Scientist: The target is a homing endonuclease LAGLIDADG domain-containing protein from Candidatus Wolfebacteria: MGSHCGKKRKPLTKTQALKIHAKGRASTRYHFVLTREDIRTLVRMIQDGKGRFIEKQSNRVTRWSVEYCDITWNLVYDKIRHTLITCLPLKKE

The starting minibinder is: FKYIVKIIKSLSINQLRILKRITKRIIRIAEKNGDYDALEFFTKIWAITYVTLIDKGGIDDDDDD

Predicted starting complex, target first:
């Protein structure tokens, strides 16, 4: 029923790697290599209220749950820079 | 946790870089051990440390994996 979002590797620009470098590690936890477009989609979903707010970690850093590509993403979002900081693994299993 | 955030925000750039490195190492160990509670907790600390570094202008290329 779901599509296969398998492991993929692509060259990244230095700016993209620099700004969201930790997402590469988080993508390994989800077995999904996030592209720039994937990150943009996830950020848009959070901004559009399509994500599910979990908690406020600070005045700036929030945590969200977003369903994307048949995966439930636990995302750490910077609401000042409007970018993803990292992904947390799911606690179950 | 709110108390920890206040401490992190009061740290110098050099102290923040050290904390970022330490938390990354703890996260790596927790992941290997399957200790998800520790992984979650220290990832929160790492994220706050990272954005605090950005706010203080201490951003580097993040070459220290």
């Amino acid at each position: 029923m779901g599509s296969h979002c398998g492991k993929k590797r692509k060259p990244l620009t230095k700016t993209q790697a620099l700004k969201i470098h930790a997402k590469g590690r988080a993508s390994t936890r989800y077995h999904f290599v996030l592209t720039r477009e994937d990150i943009r989609t996830l950020v848009r979903m959070i901004q559009d209220g399509k994500g599910r707010f979990i908690e406020k970690q600070s005045n700036r850093v929030t945590r969200w749950s977003v369903e994307y590509c048949d995966i439930t993403w636990n995302l750490v979002y910077d609401k000042i820079r409007h970018t993803l900081i990292t992904c947390l693994p799911l606690k179950k299993e | 946790f709110k108390y920890i955030v206040k401490i992190i925000k009061s740290l110098s750039i050099n102290q923040l870089r050290i904390l970022k490195r330490i938390t990354k190492r703890i996260i790596r160990i927790a992941e290997k051990n399957g200790d998800y509670d520790a992984l979650e907790f220290f990832t929160k600390i790492w994220a706050i440390t990272y954005v605090t570094l950005i706010d203080k202008g201490g951003i580097d290329d993040d070459d220290d994996d």

None of these binders has been made or tested, so all structures and binding outcomes are predictions.

Take Y36V/A47G/D62G. The binder's Y36 grazes target P89 and K91, A47 grazes target V76 and I85, and D62 target L18. Does this mutant outperform the starting design?

Colleague: No, it is predicted to underperform badly, with no reliable pose. Losing the aromatic ring or putting glycine in helix 3 could be responsible, but the effects can't be separated.

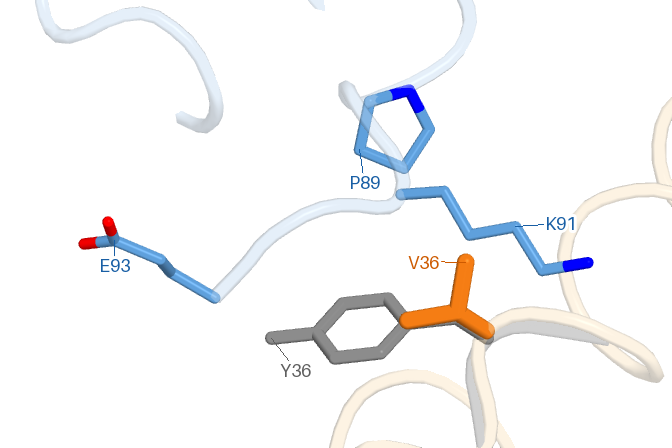
Y36V overlaid on the earlier pose, with the old side chain gray, the new one orange and target P89, K91 and E93 blue. Only one of the repeated predictions is pictured each time, with dashes for its possible hydrogen bonds; some don't hold up in repeat predictions, and the text doesn't count them.

Scientist: The binder's D37 and D55 form salt bridges with target K91 and R60, respectively. Gain, loss or no change from D37Q/D55E?

Colleague: A large predicted loss, leaving the placement uncertain. Glutamine removes one bridge's charge and glutamate changes the other's reach; either might matter.

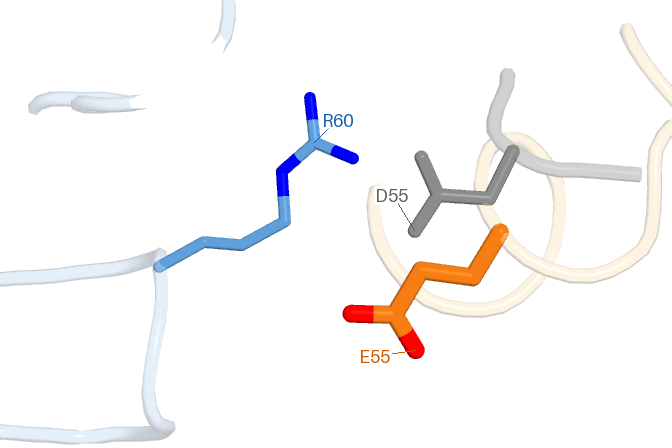
D55E beside target R60.

Scientist: Binder T43 rests against target L88. Would you expect T43S to loosen the hold?

Colleague: Yes, the modelled hold loosens, and no clear pose emerges. Serine lacks threonine's methyl group, which probably provides useful packing in this design.

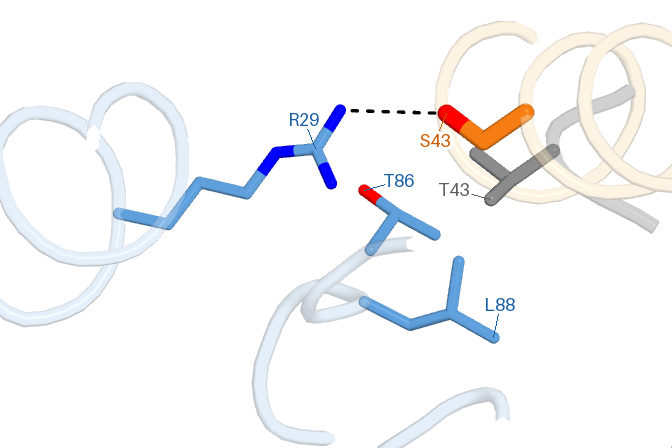
T43S with target R29, T86 and L88.

Scientist: Binder K9 brushes target N59, and binder A47 just reaches target V76 and I85. If K9E/A47T were made, would it lose grip?

Colleague: No, its predicted grip stays about the same, so the starting design stands. E9 has no stable contact, while T47 fits against target V61, V76 and I85. Binder W46 loses its packing with I85, possibly cancelling the benefit.

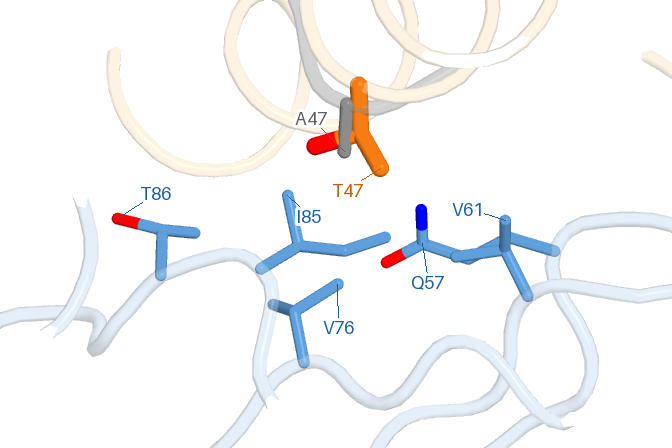
A47T among target Q57, V61, V76, I85 and T86.

Scientist: K9E/E40L gives up that same light N59 contact and binder E40's salt bridge to target R63. Where does it stand relative to the running best?

Colleague: Ahead in predicted binding, and both substitutions carry forward. L40 lies against target R63 and L88, binder Y36 settles onto target P89, and E9 again has no stable partner. Leucine plausibly suits the nonpolar surface offered by L88 and the arginine's stem, though it isn't tried alone.

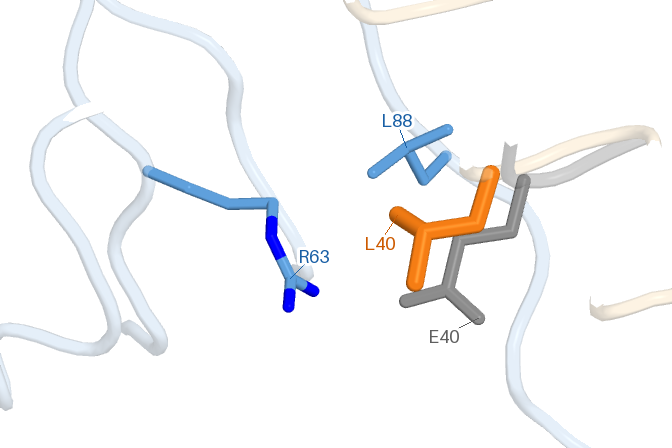
E40L with target R63 and L88.

Scientist: Binder Y36 now hydrogen-bonds to target N74 and lies against P89 and K91. Binder I54 contacts target K14 and L18, with a backbone hydrogen bond to K14, and binder D61 grazes target L12. Does Y36H/I54E/D61S weaken binding?

Colleague: Yes, it is predicted to be weaker. H36 only skims P89 and K91, and S61 still grazes L12. E54 bridges to target R60 and R81 but approaches the target's negatively charged D78. Binder D55 loses its R81 bridge, and binder E31 and V51 lose some packing. The new bridges apparently don't repay these costs.

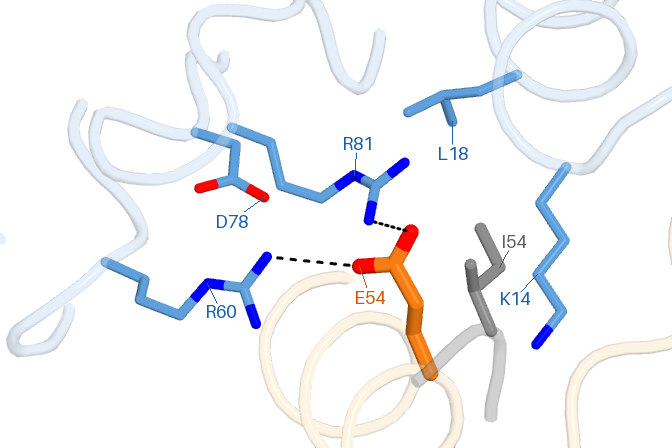
I54E among target K14, L18, R60, D78 and R81.

Scientist: Binder K24 brushes target R25, L39 sits on target P89, and L40 on target R63 and L88. Is it correct that K24S/L39E/L40E outperforms the running best?

Colleague: No, it underperforms in the prediction and has no dependable pose. Replacing neighbouring leucines with carboxylates probably sacrifices nonpolar packing and crowds negative charges together.

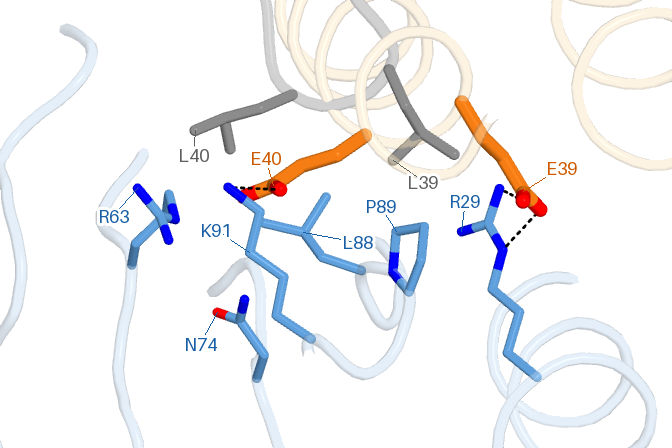
L40E and L39E with target R29, R63, N74, L88, P89 and K91.

Scientist: Binder E31 leans on target R29 and pairs with its charge, while binder W46 covers target H21, I85 and T86. Gain, loss or no change from E31D/W46Y?

Colleague: A large computed loss, without a convincing pose. Aspartate may be too short for the bridge, and tyrosine too small for tryptophan's patch.

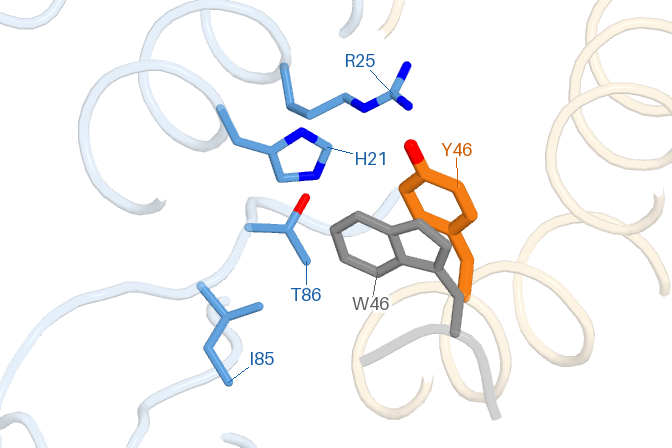
W46Y with target H21, R25, I85 and T86.

Scientist: Binder L40 contacts target R63 and L88, and binder D61 just reaches target L12. Would you expect L40W/D61H to loosen the hold?

Colleague: Yes, it is expected to loosen. Neither new residue keeps a stable contact, and the pose shifts, separating binder Y36, I48 and D55 from their interactions with target N74, S58 and R81, respectively. Tryptophan may be too bulky for leucine's place.

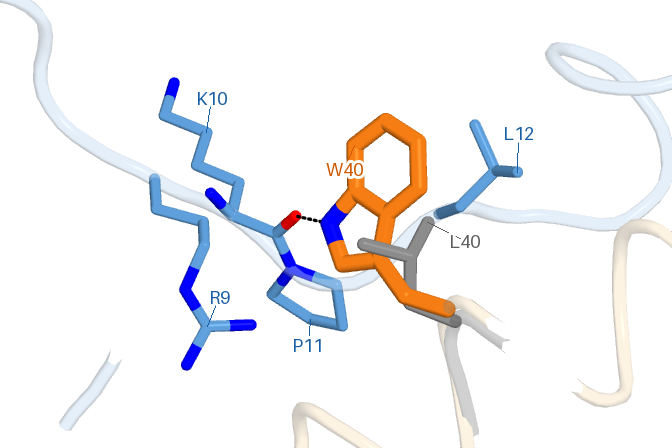
L40W, with the old binder overlaid on the new pose, and target R9, K10, P11 and L12.

Scientist: Binder Y36 engages target N74, P89 and K91, and binder V51 nestles against target R60 and I85. If Y36F/V51R were made, would it lose grip?

Colleague: Yes, its predicted grip loosens greatly, with no reliable placement. Phenylalanine lacks the hydroxyl for hydrogen bonding, and arginine brings bulk and positive charge beside R60. Either could contribute.

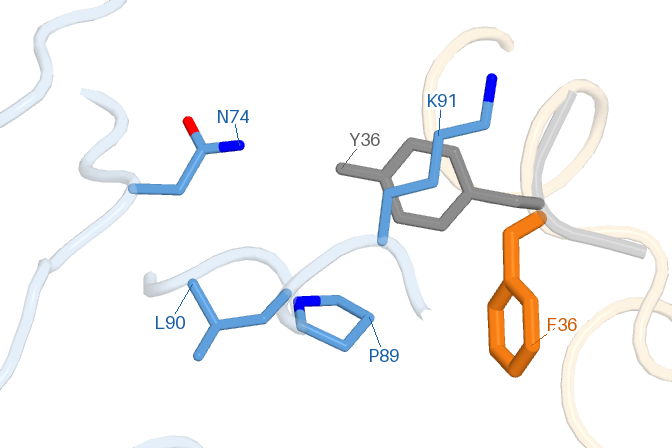
Y36F overlaid on the earlier pose, with target N74, P89, L90 and K91.

Scientist: Binder L40 meets target R63 and L88, I48 meets target S58, and Y50 target L18. Where does L40T/I48M/Y50F stand?

Colleague: About level with the running best in predicted binding, so it isn't kept. M48 adds target V61, and F50 adds target A17 and H21, but T40 only grazes R63. The gains and losses may balance.

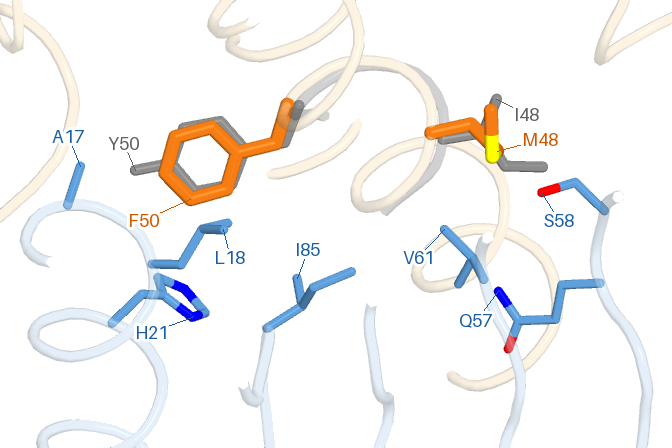
Y50F and I48M with target A17, L18, H21, Q57, S58, V61 and I85.

Scientist: Binder E31 bridges to target R29, and binder L39 rests on target P89. Does E31Q/L39T make a weaker binder?

Colleague: Yes, weaker as modelled. The pose is different, with Q31 lacking a stable partner and T39 against target P11. The charge and the leucine may both help hold the earlier orientation.

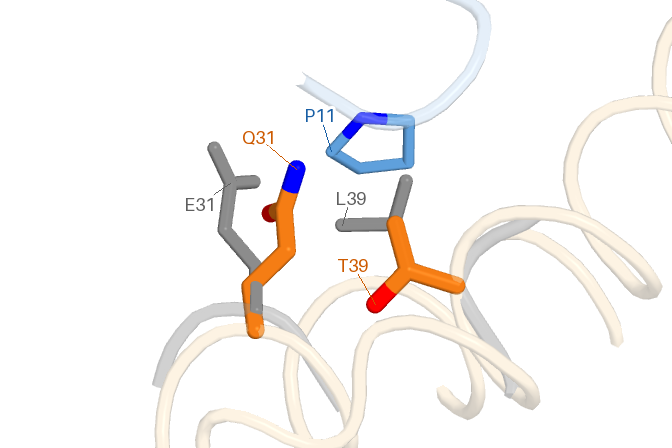
L39T and E31Q, with the old binder overlaid on the new pose, and target P11.

Scientist: The binder's T43, A47 and Y50 lie against target L88, I85 and L18, respectively. Is it correct that T43S/A47T/Y50F outperforms the running best?

Colleague: Correct, it is predicted to, and all three carry forward. S43 only brushes L88, T47 keeps I85, and F50 spans target L18, H21 and I85. Binder Y36 gains target L90, while binder E31, L40 and W46 each shed some packing. Since T43S alone hurts the starting design, positions 47 and 50 may be compensating, but neither can be credited separately.

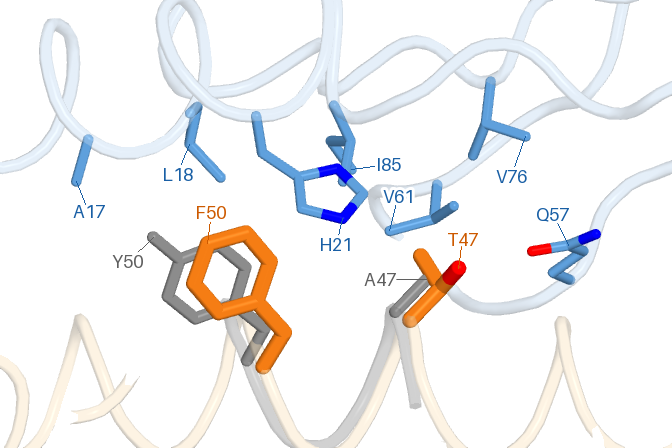
A47T and Y50F with target A17, L18, H21, Q57, V61, V76 and I85.

Scientist: Binder F1, in the N-terminal loop, lies against target Q57. Gain, loss or no change from F1M?

Colleague: A large predicted gain, making this mutant the running best. M1 hardly reaches Q57, so the contacts don't explain the result.

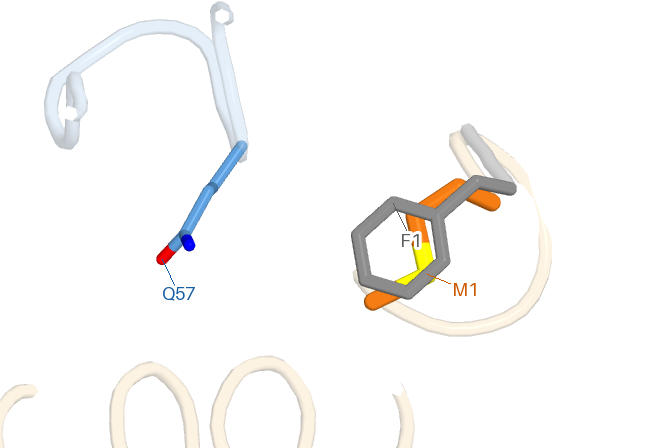
F1M beside target Q57.

Scientist: Binder D55 bridges to target R60 and R81 and has a backbone hydrogen bond with target K14. Binder D62 has no lasting contact. Would you expect D55E/D62N to loosen the hold?

Colleague: No, the predicted hold tightens, and both are kept. E55 retains those interactions, adds a salt bridge to K14 and lies along R60, while N62 remains unengaged. Glutamate's extra reach probably suits this basic cluster. The earlier loss with D37Q/D55E may therefore reflect D37Q or the different background.

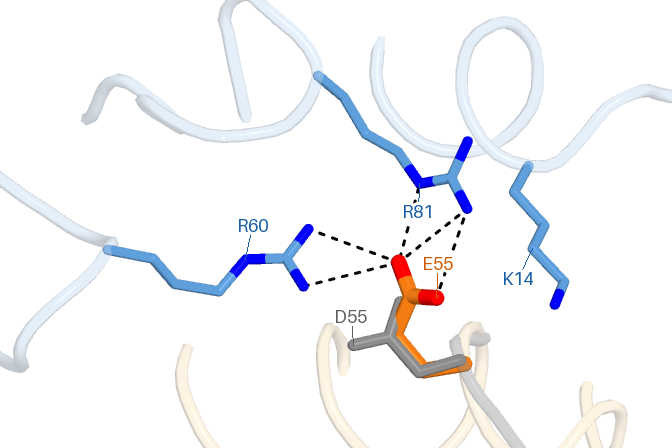
D55E with target K14, R60 and R81.

Scientist: Binder T23 has no stable target contact, while binder L39 and T47 rest on target P89 and I85, respectively. If T23V/L39A/T47A were made, would it lose grip?

Colleague: Yes, its predicted grip loosens sharply, and it binds in another modelled pose. V23 stays unengaged, A39 grazes target T13, and A47 lies against target A17 and L18. Trimming two side chains on helix 3 probably removes packing that positions it.

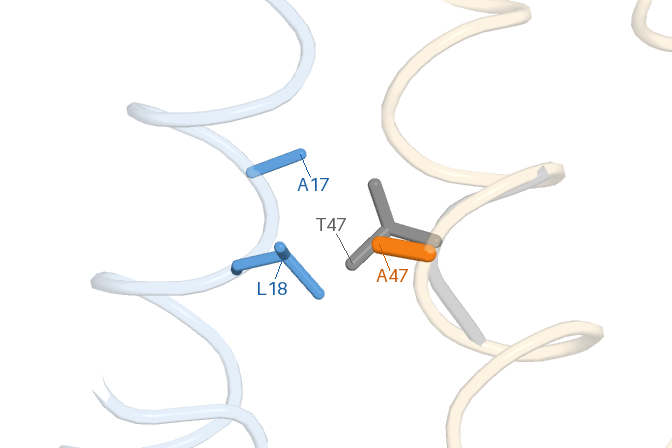
T47A, with the old binder overlaid on the new pose, and target A17 and L18.

Scientist: Which design is best overall?

Colleague: The one carrying F1M/K9E/E40L/T43S/A47T/Y50F/D55E/D62N, predicted to bind far better than the start, with a confidently modelled interface: MKYIVKIIESLSINQLRILKRITKRIIRIAEKNGDYDALLFFSKIWTITFVTLIEKGGIDDNDDD

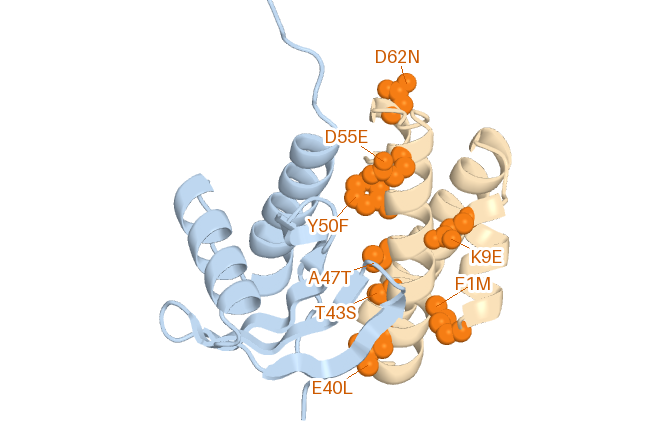
The final complex, with the target pale blue, the binder pale orange and side chains that differ from the start as orange spheres.

Scientist: What does this target want from a binder?

Colleague: The predictions favor a largely nonpolar face on helix 3. That means tyrosine at binder position 36 for target N74 and the P89 to K91 loop, leucine at 39 for P89, and tryptophan at 46 for target H21. Binder T47, F50 and V51 gather around target I85, binder I48 covers target V61, and binder I54 meets target K14 and L18.

Around that face they favor complementary charges: glutamate at 31 for target R29, lysine at 44 for target E55, and glutamate at 55 for target K14, R60 and R81. Methionine is favored over phenylalanine at position 1, for unclear reasons.

They disfavor charges at 39, 51 and 54, tryptophan at 40, and smaller side chains at 31, 36, 39 and 46. Those warnings come from combined substitutions, so each is tentative.